# A nanobody against an Omphalotaceae gamma-glutamylcyclotransferase

The nanobody covered a largely helical surface of a gamma-glutamylcyclotransferase from the fungal family Omphalotaceae, where several arginines lay among aromatic side chains, with loops nearby. All structures were predictions, and each effect on binding was judged from their computed interface scores rather than measured.

Target sequence: MSTSVTSPTLYFGYGSNIWRNQMERRCPESKFIGVGLLKDWRWFLNERGVANIANSEGNEVYGFIYELNARDEATLDRFEGAPDIYQKVYDVPVKVTVRSGKGPIDEGEIVNTMVYVDHEKVKDGKIREEYIARLHFAMEDGIKEGIPKEYFDKYFSPFVPSQV

Starting nanobody: EVQLVESGGGTVQPGGSLRLSCEVSGTDFYLFLMGWDRQAPGKQRELVATISDTGGTNYADSVKGRFAISRDKDKNTVYLEMNNLKPEDTAVYYCDVEAYLRPSRGLFSSWGQGTQVTVSS

The predicted pose of the binder on its target:
């Protein structure tokens, strides 16, 4: 007897999927919920030259929370190369710091999210050239929606070159 | 690495039609998703249409019924047929891809230089 699974997934995106255009292209039925804050994790670029996060007491990660239906989640798994490249981590508590629009989730609420994490490639690395522009678009959208600019200055700037 | 070259832009009157093309070239790549974004001056870049490696399509609400995306898998070329063009369709149109370069490089995104579409009376 199979179990019916119809509940949407809350996804916390901390890398280039903060660029709303990219996320809409990949997951056309996704719903943008707002800005999330994940405490005691650290953002970095790994050996693959793309964003990763790892547990790190005293640090923090901002990102966007999206609601995914099953179809969009399956598509996103393909883009993330899950489970071979990124692995899915469930029940990751993220505080909603800015709520976009209306719905049952309140600003200030802590919600359980699904997050993609690379458990193998955990050392700092050099950004991939194609990723640079995408992270700049993501930072623009992040600031527009309420991620503090000082967060990007602290955690992104050491890895991400300025646009020329 | 891959290169994208957009073409087919131009100036047309309202109600006119254009066909955009994007040829993707390079070594050892596989296209998972191809599409078109557009950006008008002073506006954010917005999604127009996508087509997946399995043939599924998606369109922005503002272009549904007027635009049609297609691809030629043998030529790694994506097309955007734009019909019943309106002044609000005026923008630079960018071909975008999500591609895989050799197993060790993983998935990445890339886009072209853009082609101008102008709809003026």
């Amino acid at each position: 007897m199979s179990t019916s699974v119809t509940s949407p997934t809350l996804y916390f995106g901390y890398g280039s999927n903060i660029w709303r255009n990219q996320m809409e292209r990949r997951c056309p039925e996704s719903k943008f919920i707002g800005v999330g804050l994940l405490k005691d994790w650290r953002w970095f670029l790994n050996e693959r030259g793309v964003a990763n996060i790892a547990n790190s007491e005293g640090n923090e990660v901002y990102g966007f929370i999206y609601e995914l239906n099953a179809r969009d989640e399956a598509t996103l798994d393909r883009f993330e190369g899950a489970p071979d490249i990124y692995q899915k981590v469930y029940d990751v508590p993220v505080k909603v710091t800015v709520r976009s629009g209306k719905g049952p989730i309140d600003e200030g609420e802590i919600v359980n999210t699904m997050v993609y994490v690379d458990h193998e490639k955990v050392k700092d690395g050099k950004i991939r050239e194609e990723y640079i522009a995408r992270l700049h678009f993501a930072m623009e959208d992040g600031i527009k929606e309420g991620i503090p600019k000082e967060y990007f200055d602290k955690y992104f700037s050491p890895f991400v070159p300025s646009q020329v | 690495e891959v290169q994208l070259v957009e073409s087919g832009g131009g100036t047309v009157q309202p109600g006119g039609s254009l066909r955009l093309s994007c040829e993707v070239s390079g070594t050892d790549f596989y296209l998972f998703l191809m599409g078109w974004d557009r950006q008008a001056p002073g506006k954010q870049r917005e999604l127009v249409a996508t087509i997946s490696d399995t043939g599924g399509t998606n369109y922005a609400d503002s272009v549904k019924g007027r635009f049609a995306i297609s691809r030629d898998k043998d030529k790694n070329t994506v097309y955007l047929e734009m019909n019943n063009l309106k002044p609000e369709d005026t923008a630079v149109y960018y071909c975008d891809v999500e591609a895989y370069l050799r197993p060790s490089r993983g998935l990445f995104s890339s886009w072209g230089q853009g082609t101008q579409v102008t709809v003026s009376s």

Numbering runs sequentially along each chain, not by an antibody scheme. Each candidate was made from the best design so far, the parent, and compared with it.

## Around the target's Arg25, Arg26 and Arg78

The first mutation was E98Q, in CDR3. The binder's Glu98 formed salt bridges with the target's Arg25 and Arg26 and packed against Phe79. The change was computed to be unfavorable, and the complex had no reliable pose. Glutamine keeps the size of glutamate but not its charge, so the charge was probably what mattered.

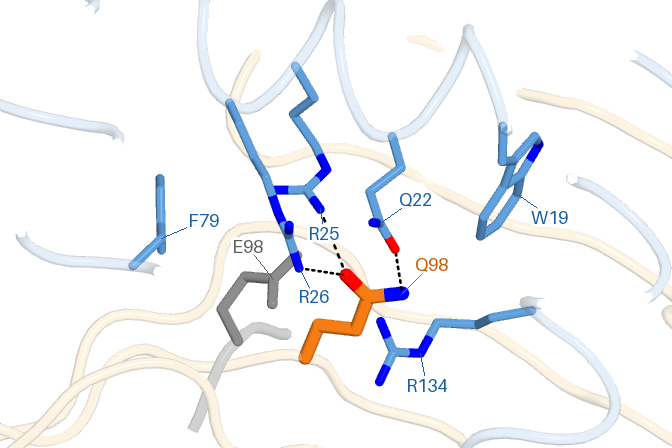
E98Q, with the old side chain in gray, the new one in orange and target residues, including Arg25, Arg26 and Phe79, in blue. Only one of the repeated predictions is pictured each time, with dashes for its possible hydrogen bonds; the text counts only contacts that most of the models share.

F32Y added a hydroxyl to a CDR1 ring that rested on the target's Arg78. This candidate was inferior by the score and could not be docked with confidence. The hydroxyl may have been awkward to accommodate, though no contacts were available to show it.

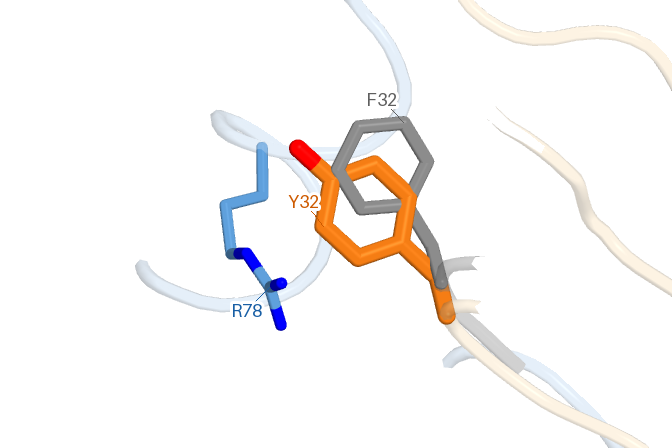
F32Y beside the target's Arg78.

Next door, L33R replaced a leucine that lay against the target's Arg25 and Phe79. It was predicted to be harmful, again leaving the pose uncertain. A likely reason was that it exchanged nonpolar packing for a positive charge beside an arginine.

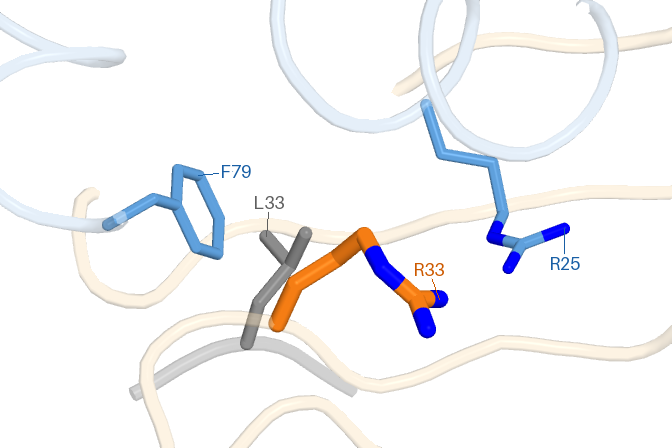
L33R with the target's Arg25 and Phe79.

One candidate combined F32L, N58K, E98R and S109A. In the parent, Phe32 packed on the target's Arg78, Asn58 grazed Pro28, Glu98 paired with Arg25 and Arg26 beside Phe79, and Ser109 hydrogen-bonded to Arg26 while touching Arg134. The set was computed to be strongly unfavorable, and no dependable complex emerged. Charge reversal at position 98 was the natural suspect, but the four effects could not be separated.

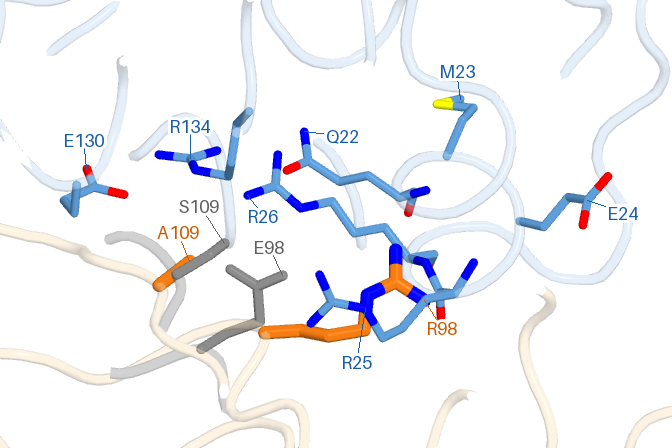
E98R and S109A, laid onto the parent's pose, near the target's Arg25, Arg26 and Arg134.

In CDR2, T50L altered a threonine that packed against the target's Arg25. The prediction was that this was harmful, and the binder's placement became doubtful. Leucine may have been too bulky for the site.

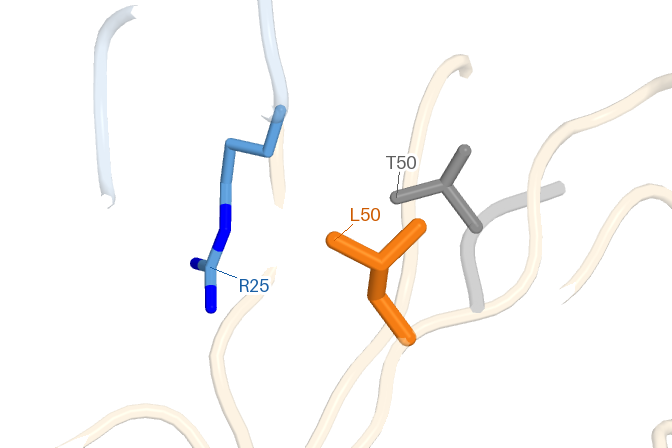
T50L next to the target's Arg25.

E98G removed the side chain that bridged the target's Arg25 and Arg26 and touched Phe79. By the score it was far inferior, with no trustworthy pose. Glycine gave up packing as well as charge and made the backbone more flexible, which may explain why it cost more than glutamine.

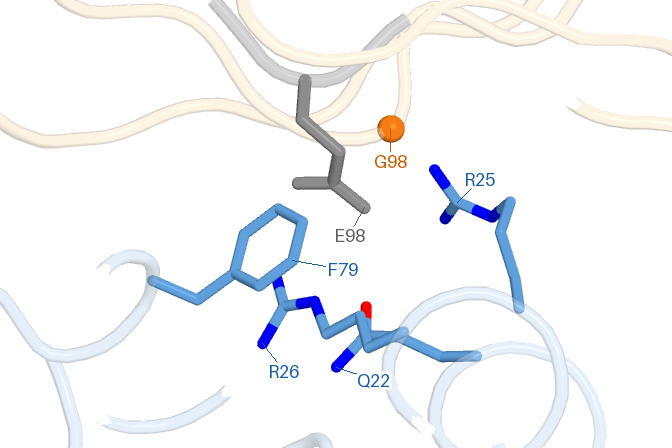
E98G, laid onto the parent's pose, with the target's Arg25, Arg26 and Phe79.

## CDR3 and CDR1, from the target's Trp19 to Phe79

S109Y put a large ring where the binder's serine had hydrogen-bonded to the target's Arg26 and touched Arg134. The mutation was predicted to be helpful, and this candidate became the parent. Tyr109 packed against Trp19, Arg25 and Arg134, although the serine's hydrogen bond was gone and the binder's Trp111 lost contact with Arg134. Aromatic rings sit well against tryptophan and the flat ends of arginines, so broader packing probably outweighed those losses.

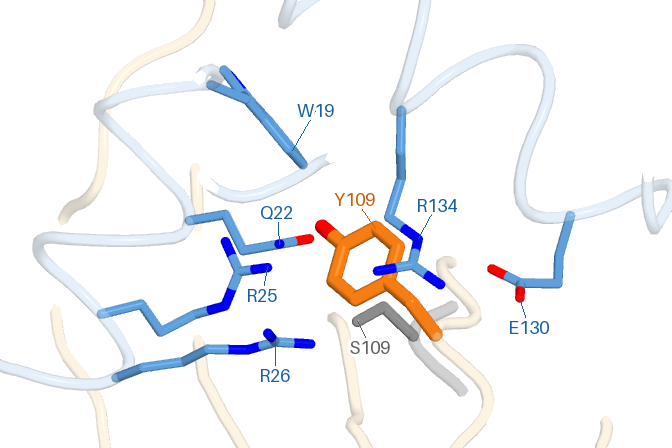
S109Y among the target's Trp19, Arg25, Arg26 and Arg134.

L107Y changed a CDR3 leucine that lay on the target's Phe79 and whose backbone hydrogen-bonded to Arg128. It was predicted to be harmless but no improvement, so the parent stayed. Tyrosine kept both interactions and also reached Arg78, while the binder's Asp96 gained a salt bridge to Arg25. The contacts did not explain why these additions brought nothing.

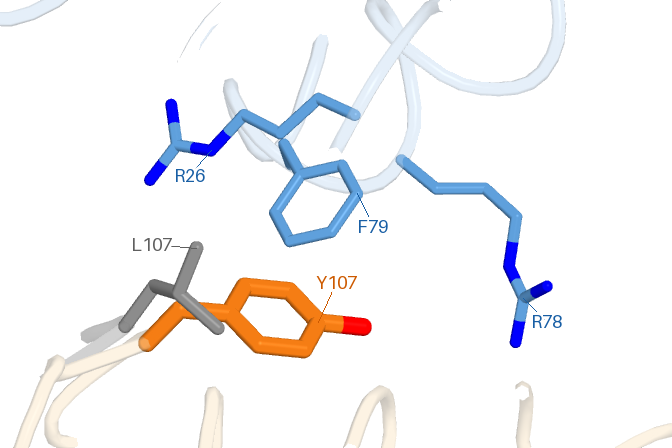
L107Y with the target's Arg26, Arg78 and Phe79.

F32E placed an acid at the CDR1 position whose ring, in this parent, touched both Arg78 and Phe79 of the target. The result was computed to be favorable, and Glu32 was carried forward with Tyr109. It formed a salt bridge with Arg78 and still packed on Phe79. The binder's Asp53 lost its own bridge to Arg78, while Asp96 gained one to Arg25. A flexible acid plausibly suited this basic patch, though the benefit could have come partly from the rearranged pairing.

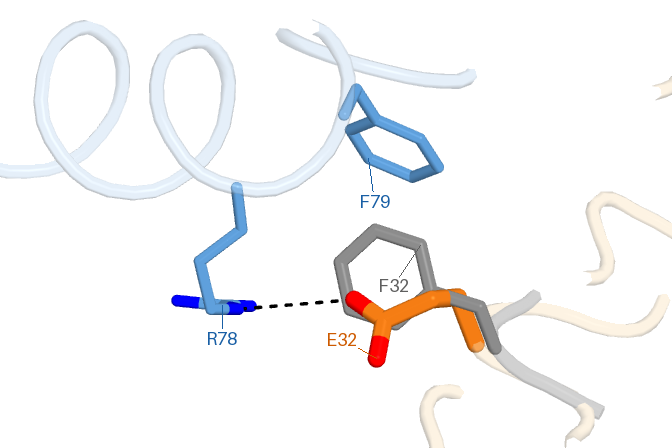
F32E beside the target's Arg78 and Phe79.

L33E introduced the same acid one position along, in place of the leucine against the target's Arg25 and Phe79. It was predicted to be very harmful. Glu33 only brushed those residues and formed no salt bridge. The binder's Tyr109 lost a backbone hydrogen bond to Glu130, and new framework contacts, Gln44 with the target's Asp141 and Arg45 with Phe137, did not compensate. Since both charges had now fared poorly, position 33 appeared to need nonpolar packing.

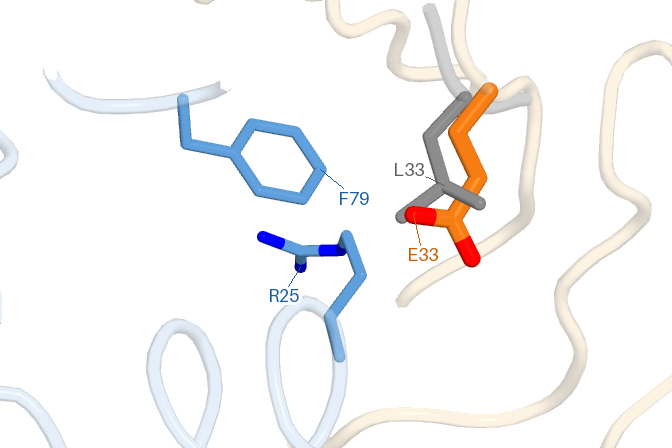
L33E with the target's Arg25 and Phe79.

## CDR3 along the target's Ile85 and Arg128

Y100G, G106Y, L107N and Y109V were made together in CDR3. Tyr100 had hydrogen-bonded to the backbone of the target's Arg78, Gly106 had skimmed Ile85, and Leu107 had contacted Phe79 and Arg128. Tyr109 had packed on Trp19, Arg25 and Arg134, with its backbone bonded to Glu130. The combination was inferior by the score.

Tyr106 packed on the target's Val50 and Arg128 and hydrogen-bonded to Arg134, and the framework's Arg45 and Trp111 picked up Phe137 and Arg134, respectively. However, Gly100 made no lasting contact, Asn107 kept only Phe79, Val109 kept only Arg134, and Glu98 lost its bridge to Arg25. The losses presumably dominated, though no single mutation could be blamed.

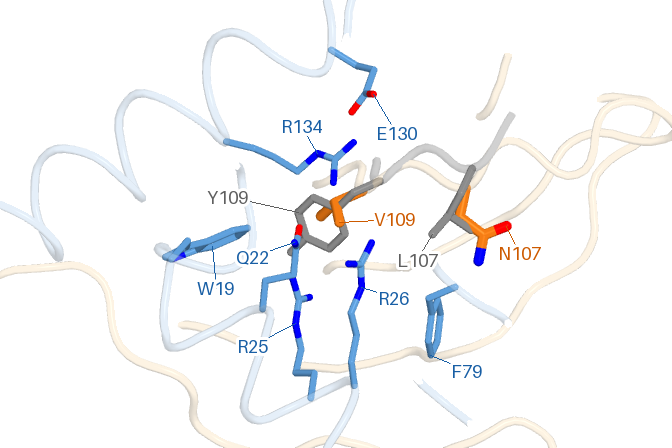
Y109V and L107N with the target's Trp19, Arg25, Phe79 and Arg134.

Another candidate carried E32M, R105T, G106L and L107P. Glu32 had paired with the target's Arg78 and touched Phe79, Arg105 had grazed Asp84 and Ile85, Gly106 had just reached Ile85, and Leu107 had packed on Phe79 with its backbone bonded to Arg128. This candidate was far superior by the score and took over as the parent.

Leu106 packed against the target's Val50, Ile85 and Tyr86, Pro107 preserved both of the leucine's interactions, and Thr105 made only a glancing contact with Ile85. Met32 lay on Arg78 and Phe79, and the binder's Asp53 recovered its bridge to Arg78. The Asp96 bridge to Arg25 and the Tyr100 bond to Arg78 disappeared. Filling a hydrophobic patch and stiffening the loop with proline were plausible sources of the gain, but the credit belonged to all four mutations together.

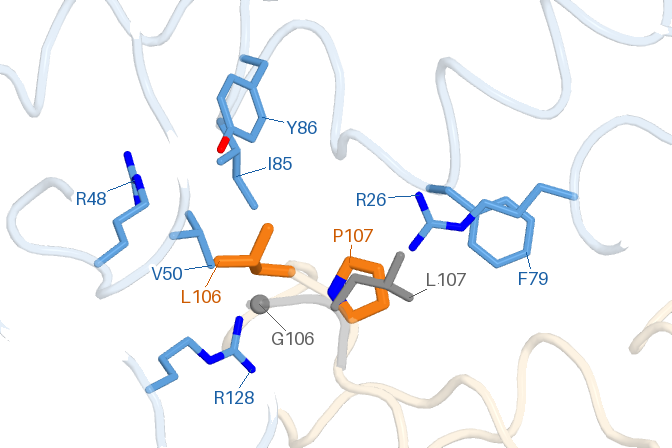
L107P and G106L with the target's Val50, Phe79, Ile85, Tyr86 and Arg128.

T50D, T105I, P107A and F108V followed as a group. Thr50 had rested on the target's Arg25, Thr105 had brushed Ile85, Pro107 had engaged Phe79 and Arg128, and Phe108 had lain against Glu130. Together they were computed to be highly unfavorable. Ile105 packed on Ile85, Val108 still touched Glu130, and Tyr100 regained its bond to the Arg78 backbone. But Asp50 scarcely reached Arg25, and Ala107 lost the Arg128 hydrogen bond, only skimming that residue, Phe79 and Arg134. Looser packing at positions 50 and 107 may have contributed, although neither was isolated.

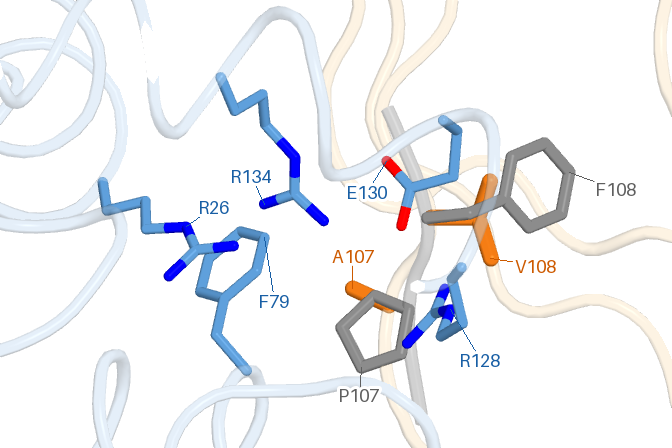
P107A and F108V near the target's Phe79, Arg128, Glu130 and Arg134.

T105P, made alone, replaced the threonine that lightly touched the target's Ile85. Its computed effect was neutral, and the parent was retained. Pro105 packed on Gly81 and Ile85, while the binder's Pro107 lost its backbone bond to Arg128. The gain and loss may have cancelled.

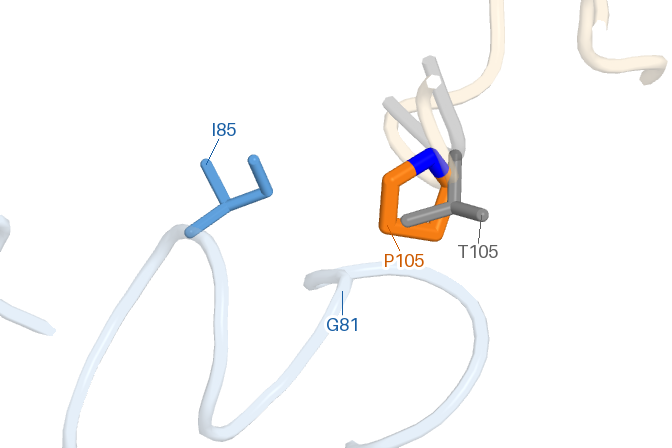
T105P with the target's Gly81 and Ile85.

## Position 109 and CDR1

Y109S restored the original serine, removing the ring that lay on the target's Trp19, Arg25 and Arg134 at a position also backbone-bonded to Glu130. The reversion was predicted to be harmless, with no gain, and was not kept. The binder adopted a different pose, in which Ser109 hydrogen-bonded to Arg25. Tyrosine's earlier advantage therefore seemed to depend on the rest of the binder and on how it docked.

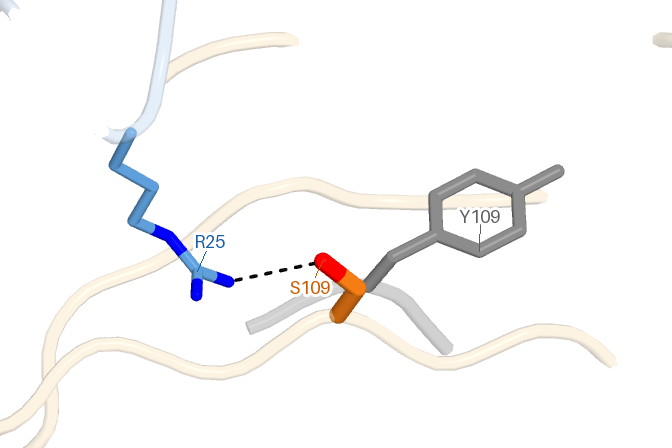
Y109S beside the target's Arg25, with the parent laid onto the new pose.

L33V shortened the leucine that contacted the target's Arg25 and Phe79. This was computed to be unfavorable. Val33 kept Phe79 but lost Arg25, and Pro107 lost its bond to Arg128, although the binder's Leu47 gained packing on Asn21 and Asn58 a hydrogen bond to Glu24. Nonpolar character alone was apparently insufficient, and leucine's reach mattered too.

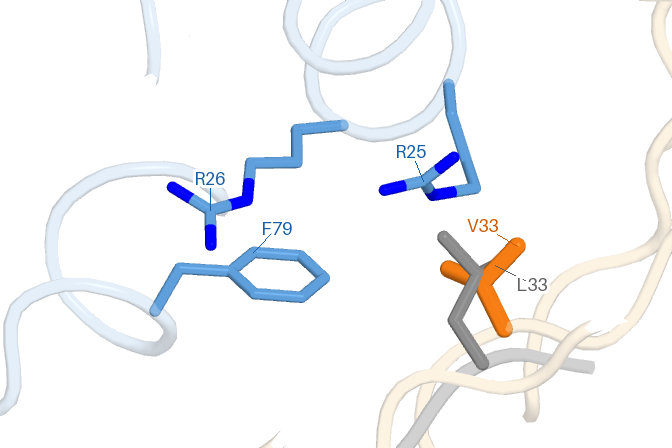
L33V with the target's Arg25, Arg26 and Phe79.

With Y109D, an acid replaced the tyrosine that packed on the target's Trp19, Arg25 and Arg134 and bonded through its backbone to Glu130. The candidate proved far inferior by the score. Asp109 packed on Arg134 and formed a salt bridge with it, but lost the other contacts, while the binder's Trp111 gained Trp19 and Phe137. Because serine had been tolerated, losing the ring was probably not the whole explanation. A charge near Trp19 and the acidic Glu130 may have been costly in itself.

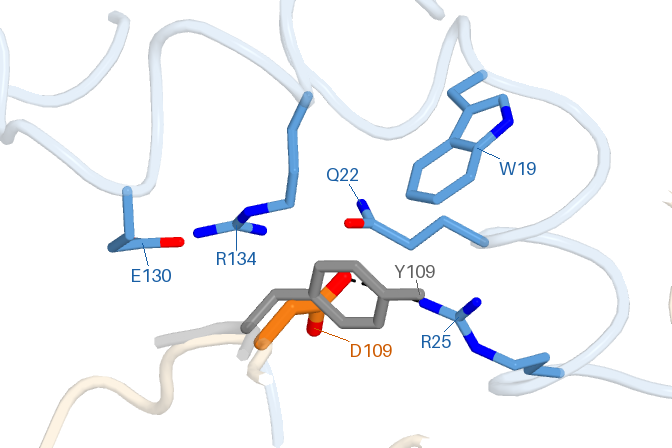
Y109D among the target's Trp19, Arg25, Glu130 and Arg134.

Y30I changed a CDR1 tyrosine that made only marginal contact with the target's Arg78. By the score it was level with the parent, which was kept. Ile30 had no persistent contact with the target, consistent with a peripheral position.

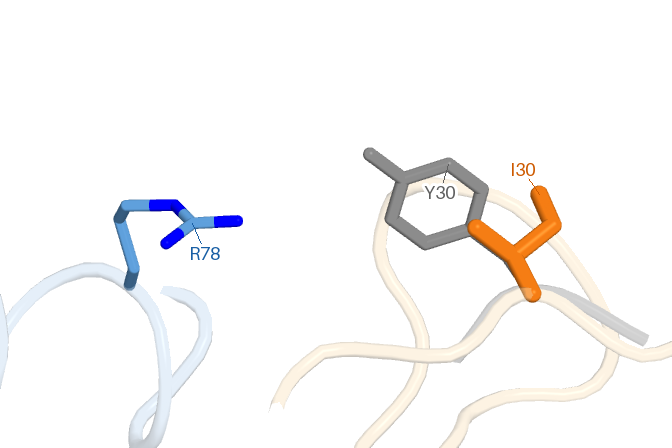
Y30I near the target's Arg78.

## The complex and what the target favored

The best design was the candidate that introduced E32M, R105T, G106L and L107P while retaining Tyr109. It differed from the start by F32M, R105T, G106L, L107P and S109Y, was far superior by the score, and had a confidently predicted interface.

Final nanobody: EVQLVESGGGTVQPGGSLRLSCEVSGTDFYLMLMGWDRQAPGKQRELVATISDTGGTNYADSVKGRFAISRDKDKNTVYLEMNNLKPEDTAVYYCDVEAYLRPSTLPFYSWGQGTQVTVSS

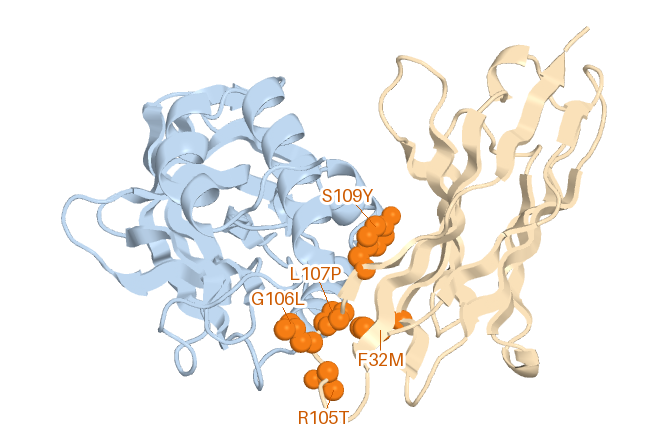
The whole final complex, with the target in pale blue, the binder in pale orange and the side chains that differ from the start as orange spheres.

The predictions favored a binder with glutamate at position 98 to pair with the target's Arg25 and Arg26, leucine at 33 to reach both Arg25 and Phe79, and threonine rather than leucine at 50. Arg78 was met by an acid, either Glu32 or Asp53 with Met32 packing alongside. In CDR3, the preferred combination put leucine at 106 against Val50, Ile85 and Tyr86, and proline at 107 on Phe79 with its backbone bonded to Arg128. Tyrosine at 109 covered Trp19, Arg25 and Arg134, though serine matched it in another pose. Positions 30 and 105 tolerated the single changes tried.

The predictions argued against removing the charge at 98, charging or shortening residue 33, and placing tyrosine at 32 or aspartate at 109. On this arginine-rich surface, they favored acids at particular positions, with close nonpolar and aromatic packing between them.